The target is the DNA mismatch repair protein MutT from Actinomycetes.

Target sequence: MQAAGCVLWRRSPVDGGLEVCLVHRPKYDDWSHPKGKLKHGEEPTAGALREVAEETGYRAVLGPELSSVSYYAGGRPKRVRYWAAEAGPGGFAPNDEVDRILWLPPVAARARLTQVRDRDLVDELTAD

Starting binder sequence: MSLLEKIYERLKKKYLKLKKKNPNASVEELAKLVKEVGKEFEEERKKEGIKMEVDEKNGKIVVEGKGQRVKFYFNQGPKSFENMLKAFKAYAEQ

The predicted pose of the binder on its target:
């Protein structure tokens, strides 16, 4: 199963500091980066931007590709490709997958993220 | 068989042997096992441009090559190493 997502970031409208968008999924009661399954024949970059828009309500500009994560869950292997992405215009409305988002500075984002694999992606965004 | 498939087969073989001897192997012991296999294939990995690093603290393997960087985690609860092997196998077979 192939998926794509983003580490979605912005400059805070309050203080200009770096913030990362996290999504909450009520089904799993977890916090993660926006991501989802690729559609048949969909380019991974297009899928990443589509999932950001669907889950967070934001358009974004893709930056560099980050590490992908491969794992086994639900009886099958999975791989998610990730990009850094700068948030453009948008606004969040709750949807079928996501009921809340948070914009957090990297340290707080890392602490809030449920999975180690998601925390590591914040570190990749900031490691330059 | 690709290099990554050979690495998978060696990881599996060493893991099954370790599991018989120590069914509750620590993350540290599992990390040492992965490091040993990585070293066994060091020259072949250099020839193919494949880097393989183990982060014992975070219980992950980072594989880089062919324009890709992929992470696998093996300290995420029960059966984590077994599940990581399944994910590694699927990646190696691509």
């Amino acid at each position: 199963m192939q998926a794509a997502g983003c580490v979605l970031w912005r400059r805070s409208p309050v203080d200009g500091g770096l913030e990362v968008c996290l999504v909450h999924r009520p089904k799993y009661d977890d916090w993660s980066h926006p991501k989802g399954k690729l559609k048949h024949g969909e380019e991974p970059t297009a899928g990443a931007l589509r999932e950001v828009a669907e889950e967070t309500g934001y358009r974004a500009v893709l930056g560099p590709e980050l590490s992908s994560v491969s794992y086994y869950a639900g009886g099958r292997p999975k791989r998610v490709r990730y990009w850094a992405a700068e948030a453009g215009p948008g606004g969040f409305a709750p949807n079928d997958e996501v009921d809340r988002i948070l914009w957090l500075p990297p340290v707080a984002a890392r602490a809030r993220l449920t999975q180690v694999r998601d925390r590591d992606l914040v570190d990749e965004l900031t490691a330059d | 068989m690709s290099l990554l498939e050979k690495i998978y087969e060696r990881l599996k073989k060493k893991y099954l042997k370790l599991k018989k001897k120590n069914p509750n192997a620590s993350v540290e012991e599992l990390a040492k096992l992965v490091k040993e296999v990585g070293k066994e294939f060091e020259e072949e990995r250099k020839k193919e441009g494949i880097k393989m690093e183990v982060d014992e603290k975070n219980g992950k393997i980072v594989v880089e090559g062919k324009g890709q960087r992929v992470k696998f985690y093996f300290n995420q609860g029960p059966k984590s190493f077994e599940n990581m092997l399944k994910a590694f196998k699927a990646y190696a077979e691509q």

Every structure and every effect on binding described here was computed, and none was measured.

## Mutant 1

The binder carrying Leu3 to Val, Gln68 to His, Arg69 to Lys and Val70 to Thr was predicted to bind more tightly than the starting design. It became the template, the design on which further mutations were made.

Positions 68 to 70 lay on the binder's third strand, which paired with a target strand. Gln68 had hydrogen-bonded to target Arg79, whereas His68 lay against target Glu65 and Ser68 and hydrogen-bonded to the latter. Lys69 kept the backbone pairing with target Ser68 but gave up the arginine's contacts with Ser67. Thr70 settled against that same Ser68, which valine had only grazed. Binder Tyr91 lost contact with target Arg79, and position 3, in the first helix, remained outside the interface. A closer fit around the small, polar target Ser68 may explain the gain, though no mutation was tested alone.

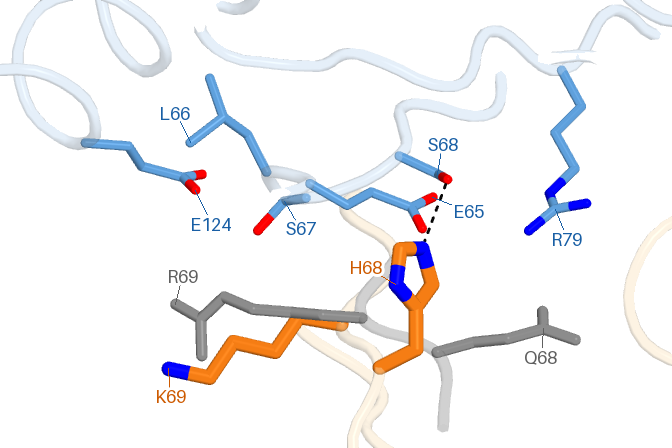
Gln68 to His and Arg69 to Lys near target Glu65, Ser67, Ser68 and Arg79, with old side chains gray, new ones orange and target residues blue. In every panel, a dashed line is a polar contact in that particular model; a bond that most other predictions lack is treated as absent in the text.

## Mutant 2

With His68 to Asn, Thr70 to Glu, Tyr73 to Leu and Lys86 to Phe, predicted binding was greatly diminished. The binder could not be placed reliably, so only the old contacts offered clues. Tyr73, on the third strand, had nestled among target Val69, Val116, Arg117 and Asp120 and hydrogen-bonded to the aspartate, a bond leucine cannot make. Both side chains resting on target Ser68 had also been replaced.

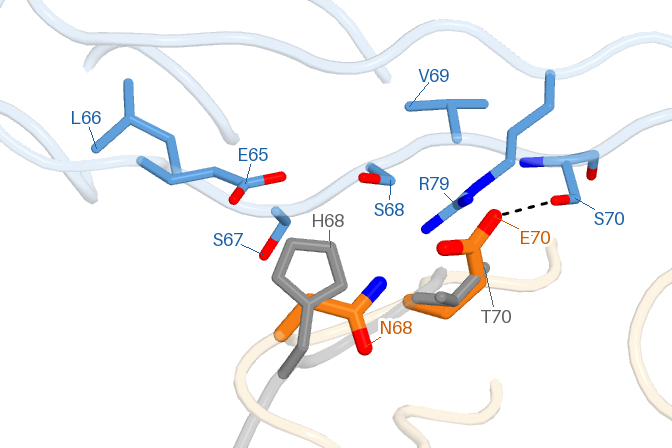
Thr70 to Glu and His68 to Asn near target Glu65, Ser68 and Arg79.

## Mutant 3

Lys60 to Gly, Lys71 to Leu, Asn83 to Tyr and Lys86 to Ile amounted to a large predicted setback, with no dependable model of the complex. In the template, Lys60 on the second strand formed a salt bridge with target Asp120, and Lys71 on the third formed one with Glu124. Removing both charges plausibly left this acidic target helix without partners, although the changes at 83 and 86, facing target Tyr72, may have contributed.

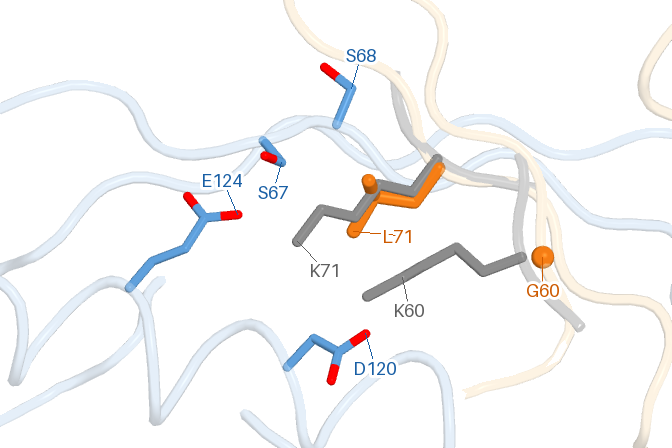
Lys71 to Leu and Lys60 to Gly near target Asp120 and Glu124.

## Mutant 4

The combination of Thr70 to Arg, Lys86 to Arg and Ala87 to Ser gave a much looser predicted binder than the template. Arg70 hydrogen-bonded to target Ser70 but crowded target Arg79, probably a repulsive pairing, and binder His68 lost its hold on target Glu65 and Ser68. In the third helix, Arg86 still met target Tyr72, while Ser87 kept alanine's contact with target Tyr71 but not with Ser70.

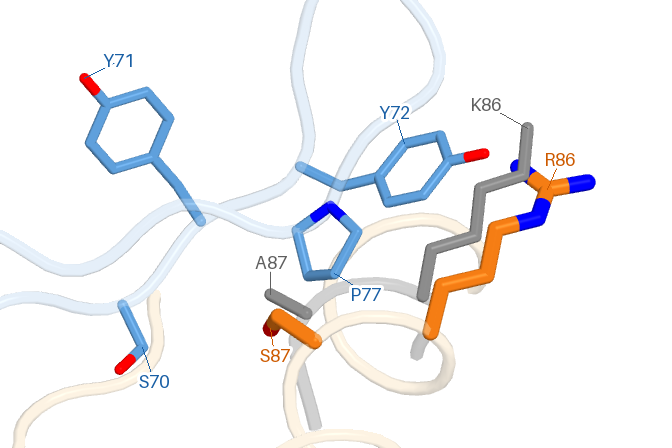
Ala87 to Ser and Lys86 to Arg near target Ser70, Tyr71 and Tyr72.

## Mutant 5

In the presence of Lys69 to Arg, Lys71 to Asn, Phe72 to Tyr and Tyr73 to Ala, computed binding fell sharply. No trustworthy arrangement emerged. Asparagine lacks the charge that paired with target Glu124, and alanine could hardly fill the tyrosine's place between target Val69 and Val116, so the strand had probably lost its main side-chain anchors.

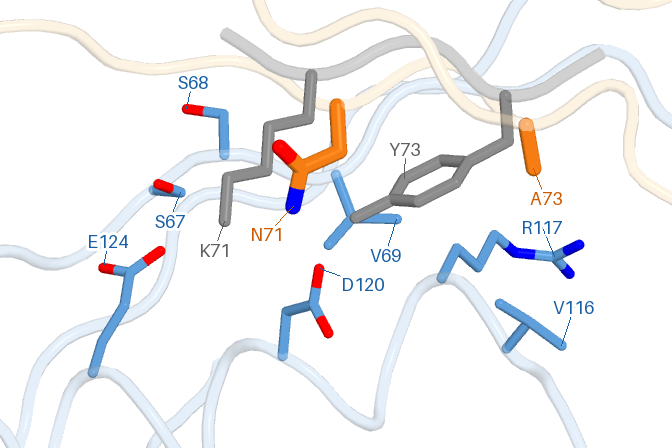
Lys71 to Asn and Tyr73 to Ala near target Val69, Val116, Asp120 and Glu124.

## Mutant 6

Thr70 to Arg, Lys71 to Arg, Phe72 to Glu and Asn83 to Asp added up to a severe predicted setback. The binding mode was left undetermined. Position 71 stayed positive, but acidic groups replaced the phenyl ring against target Ser70 and the amide against target Tyr72. Partly burying those charges may have been costly, and Arg70 may again have met target Arg79.

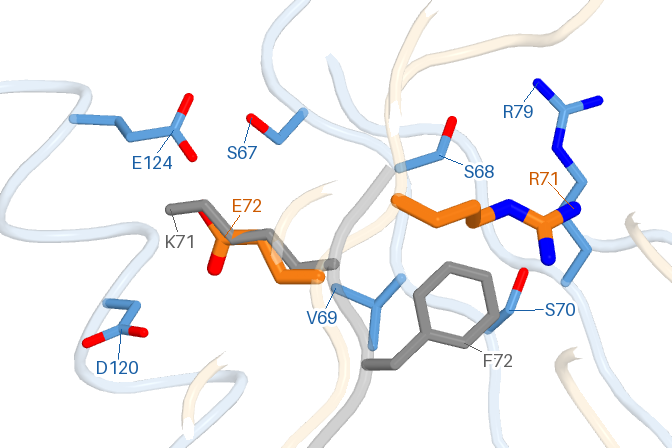
Lys71 to Arg and Phe72 to Glu, laid onto the template's pose, near target Ser70, Arg79 and Glu124.

## Mutant 7

The mutant with Lys60 to Gln, Phe72 to Tyr and Gln76 to Arg was predicted to bind far more loosely, and its position on the target was uncertain. Glutamine could not preserve the salt bridge to target Asp120, and tyrosine added a hydroxyl to the ring facing target Ser70. Gln76, in a loop, had only brushed target Gln115 and Val116; an arginine there might have been repelled by nearby Arg117.

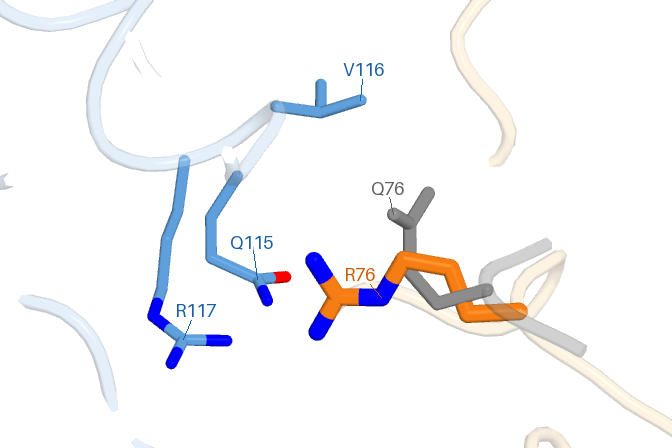
Gln76 to Arg near target Gln115, Val116 and Arg117.

## Mutant 8

With Ala87 to Tyr, Ala90 to Leu and Gln94 to His, modelled binding was much weaker, and no convincing complex formed. Ala87 had sat against target Ser70 and Tyr71, and Ala90 against Pro77, while the terminal Gln94 scarcely reached Arg79. Alanines let a helix approach closely, so larger side chains probably held the third helix away.

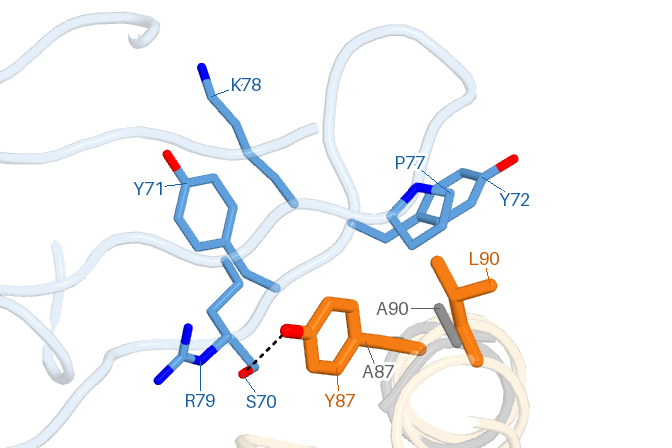
Ala87 to Tyr and Ala90 to Leu near target Ser70, Tyr71 and Pro77.

## Mutant 9

For Phe72 to Asn, Tyr73 to His and Asn83 to Trp, the prediction was a major setback. The binder found no well-defined placement. Its neighbouring aromatic residues on the strand had become smaller and more polar, presumably covering target Ser70, Val69 and Val116 less well, while tryptophan added considerable bulk opposite target Tyr72.

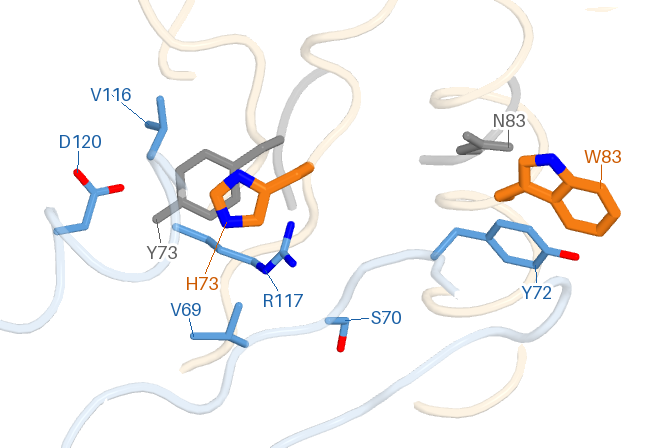
Tyr73 to His and Asn83 to Trp near target Val69, Tyr72, Val116 and Asp120.

## Mutant 10

Ala25 to Phe, Lys60 to Ala and His68 to Lys produced a looser predicted binder than the template. Loop position 25 stayed clear of the target. Ala60 lost the salt bridge to target Asp120, which now lay near binder Asp55, although binder Asn58 gained a hydrogen bond to it and a contact with target Val116. Lys68 abandoned target Glu65 and Ser68 and approached Arg81. These like-charge pairings probably outweighed the gains.

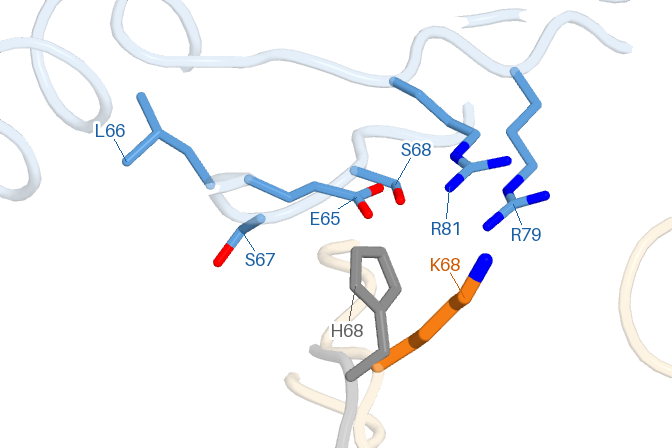
His68 to Lys near target Glu65, Ser68 and Arg81.

## Mutant 11

In the presence of Gly65 to Lys, Gln76 to Gly and Asn83 to Leu, predicted binding was enhanced, and this mutant became the template. Position 65, on the second strand, made no lasting target contact before or after, and Gly76 gave up only a marginal one. Leu83 lay against target Tyr72, as asparagine had. A nonpolar side chain should suit that aromatic ring better, but the other mutations could have helped by altering the binder's own conformation.

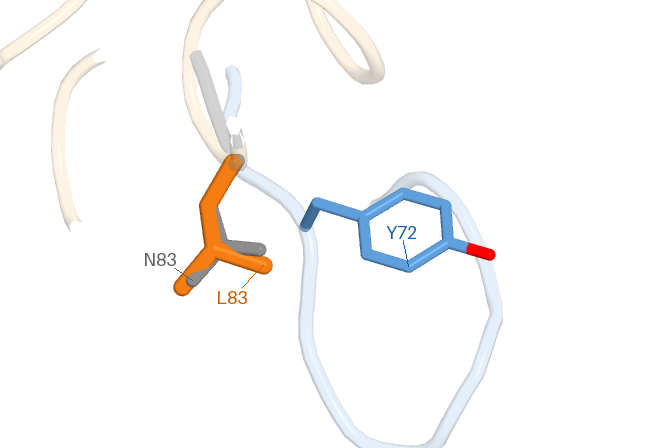
Asn83 to Leu beside target Tyr72.

## Mutant 12

Lys69 to Gln, Phe72 to Met and Lys86 to Glu made a roughly neutral change in predicted binding and were not carried forward. Gln69 kept the backbone pairing with target Ser68 and added a hydrogen bond to Ser67. Met72 took over the contact with target Ser70, and Glu86 still rested on target Tyr72. Tolerance of that charge reversal suggested that position 86 contributed mainly through its hydrocarbon stem.

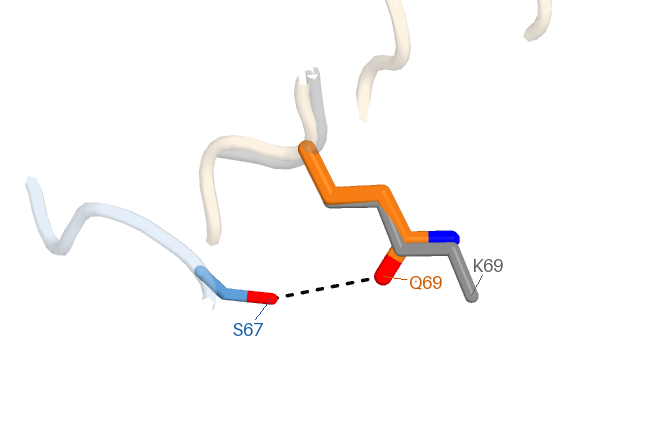
Lys69 to Gln beside target Ser67.

## Mutant 13

The binder with Lys69 to Leu, Phe72 to Leu, Leu83 to Phe and Ala87 to Val was predicted to bind much more loosely than the template. Leu69 added a contact with target Ser67, Leu72 and Phe83 kept their predecessors' partners, and Val87 extended its reach to target Tyr72 and Pro77. Only binder Thr70's contact with target Ser68 disappeared. The contacts did not explain so large a drop, though branched valine may have strained the helix.

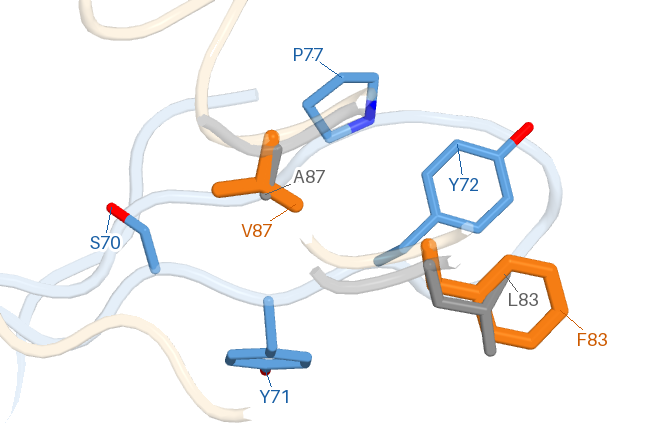
Ala87 to Val and Leu83 to Phe near target Ser70, Tyr71, Tyr72 and Pro77.

## Mutant 14

With Tyr73 to Ser, Asn75 to Pro, Lys86 to Arg and Ala87 to Ile, computed binding was heavily diminished, leaving no credible docking. Serine retained a hydroxyl but was probably too short to reach target Asp120 or cover the nearby valines. Proline may have distorted the loop skirting target Val116, and isoleucine added bulk against target Ser70 and Tyr71.

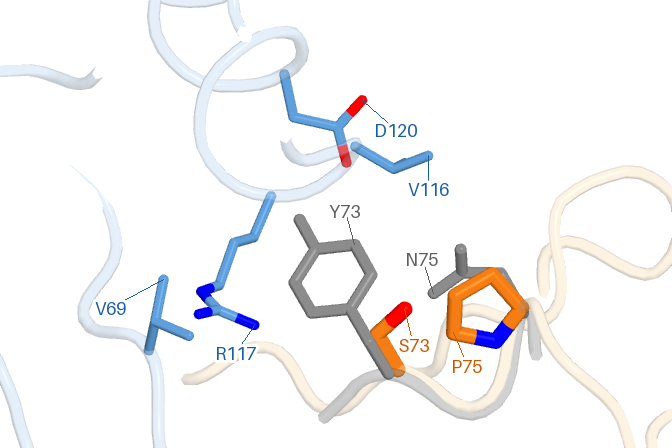
Tyr73 to Ser and Asn75 to Pro, laid onto the template's pose, near target Val69, Val116 and Asp120.

## Mutant 15

Lys71 to Arg, Phe72 to Tyr, Tyr73 to Thr and Ala87 to Arg were together a large predicted setback. The complex could not be modelled with confidence. The changes at 71 and 72 were chemically conservative, so the likelier causes were the loss of the ring beside target Val116 and a long, charged side chain where alanine had met target Tyr71.

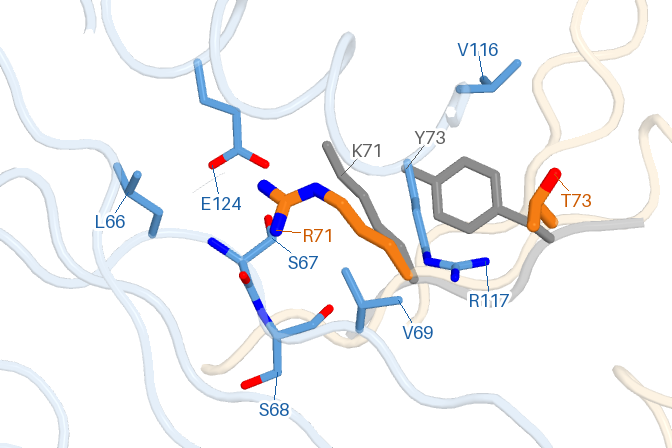
Tyr73 to Thr and Lys71 to Arg, laid onto the template's pose, near target Val69, Val116 and Glu124.

## Mutant 16

Combining Lys69 to Arg, Tyr73 to Leu, Asn75 to Val and Lys86 to Tyr gave a far looser predicted binder with no reliable orientation. Arg69 had been compatible with the starting complex, which shifted suspicion to the others. As in mutant 2, leucine had replaced the tyrosine bonded to target Asp120 and an aromatic residue faced target Tyr72, so these effects could not be separated.

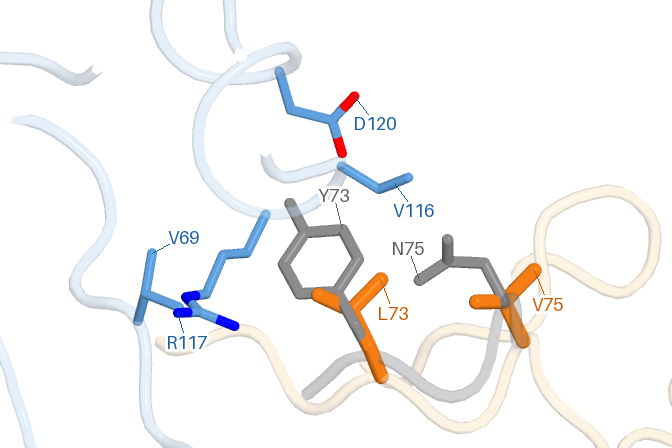
Tyr73 to Leu and Asn75 to Val near target Val69, Val116 and Asp120.

## Mutant 17

In the presence of Lys69 to Arg, Lys71 to Val and Lys86 to Gln, predicted binding was diminished. Arg69 regained its contacts with target Ser67, and Gln86 stayed against target Tyr72. Val71 preserved the backbone bonds to target Ser68 and Ser70 but lost the Glu124 salt bridge and the Ser67 contact, while binder Thr70 slipped off target Ser68. The strands still paired, so the lysine's side chain itself probably mattered.

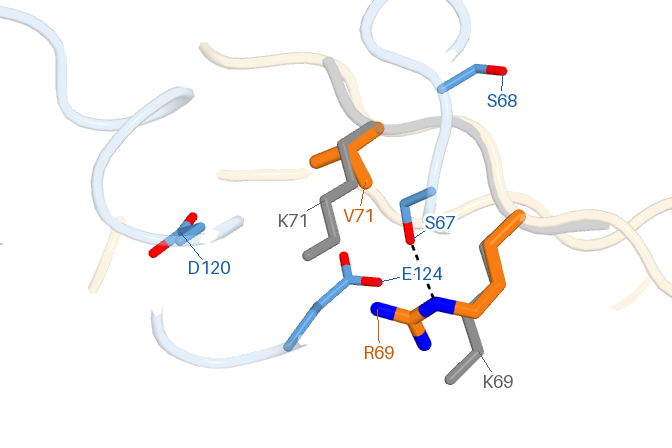
Lys71 to Val and Lys69 to Arg near target Ser67, Ser68 and Glu124.

## Mutant 18

For His68 to Phe, Lys69 to Leu and Lys86 to Trp, the computed result was a steep setback. Phe68 touched target Glu65 but, lacking histidine's ring nitrogens, no longer engaged Ser68. Binder Thr70 traded its close packing with that serine for a hydrogen bond. Leu69 touched target Ser67, and Trp86 remained against target Tyr72. Nonpolar groups may have suited this polar stretch of target strand poorly, though the tryptophan could share the blame.

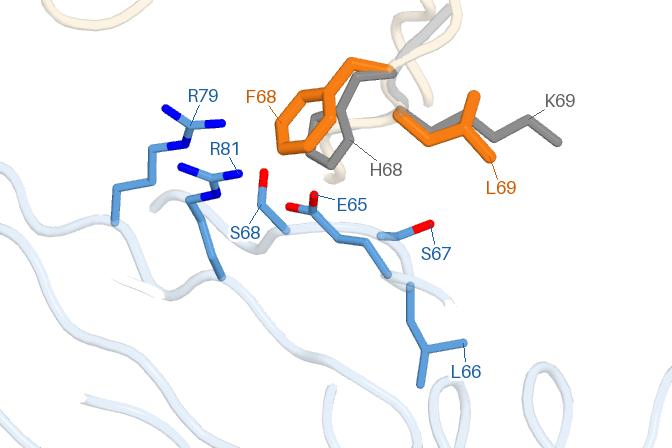
His68 to Phe and Lys69 to Leu near target Glu65, Ser67 and Ser68.

## Mutant 19

The mutant with Thr70 to His, Asn75 to Met, Lys86 to Tyr and Ala87 to Met was predicted to bind far more loosely than the template. His70 added contacts with target Arg79 and Ser70, and Met87 reached target Pro77, but Met75 and Tyr86 made no lasting contact. Binder Ala90 left target Pro77, and binder Tyr73 gained a backbone bond to target Ser70 while losing its packing against Val116 and Asp120. The added bulk seemed to have shifted the binder on the target.

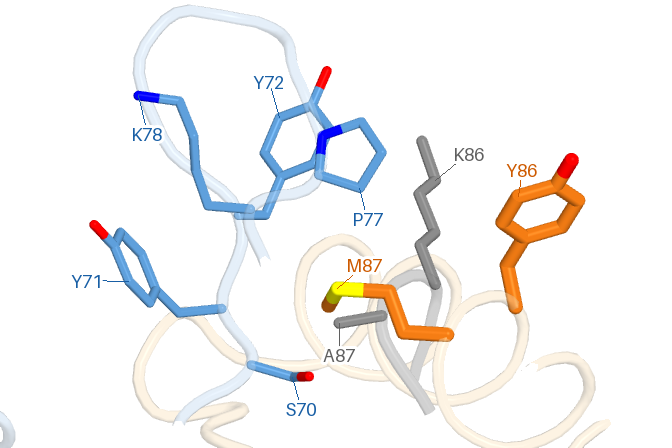
Ala87 to Met and Lys86 to Tyr near target Ser70, Tyr71, Tyr72 and Pro77.

## The final design

The best design was mutant 11, which had a confidently modelled interface and was predicted to bind far better than the start. It carried Leu3 to Val, Gly65 to Lys, Gln68 to His, Arg69 to Lys, Val70 to Thr, Gln76 to Gly and Asn83 to Leu.

Final sequence: MSVLEKIYERLKKKYLKLKKKNPNASVEELAKLVKEVGKEFEEERKKEGIKMEVDEKNGKIVVEKKGHKTKFYFNGGPKSFELMLKAFKAYAEQ

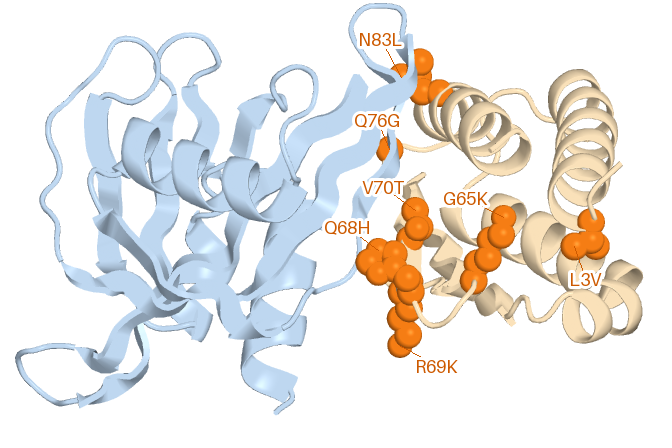
The whole final complex, with the target pale blue, the binder pale orange and side chains that differ from the start as orange spheres.

## What this target wants

Mutations always came in groups, so preferences at single positions are inferences. The predictions favor a binder strand that pairs through the backbone of positions 69 and 71 with target Ser68 and Ser70. Along it, they favor a hydrogen-bonding histidine at 68, a compact threonine at 70, and phenylalanine or methionine at 72. Tyr73 offers both a ring for target Val69 and Val116 and a hydroxyl for Asp120, and every mutant lacking it failed to dock reliably. Lys60 and Lys71 supply positive charge for target Asp120 and Glu124.

On the third helix, the predictions favor leucine at 83 against target Tyr72 and alanines at 87 and 90 against target Tyr71 and Pro77. Positions 69 and 86 tolerated other long polar residues. The predictions argue against positive charge near target Arg79 and Arg81, bulk at binder positions 70, 87 and 90, aromatic residues at 86, and removing either salt bridge.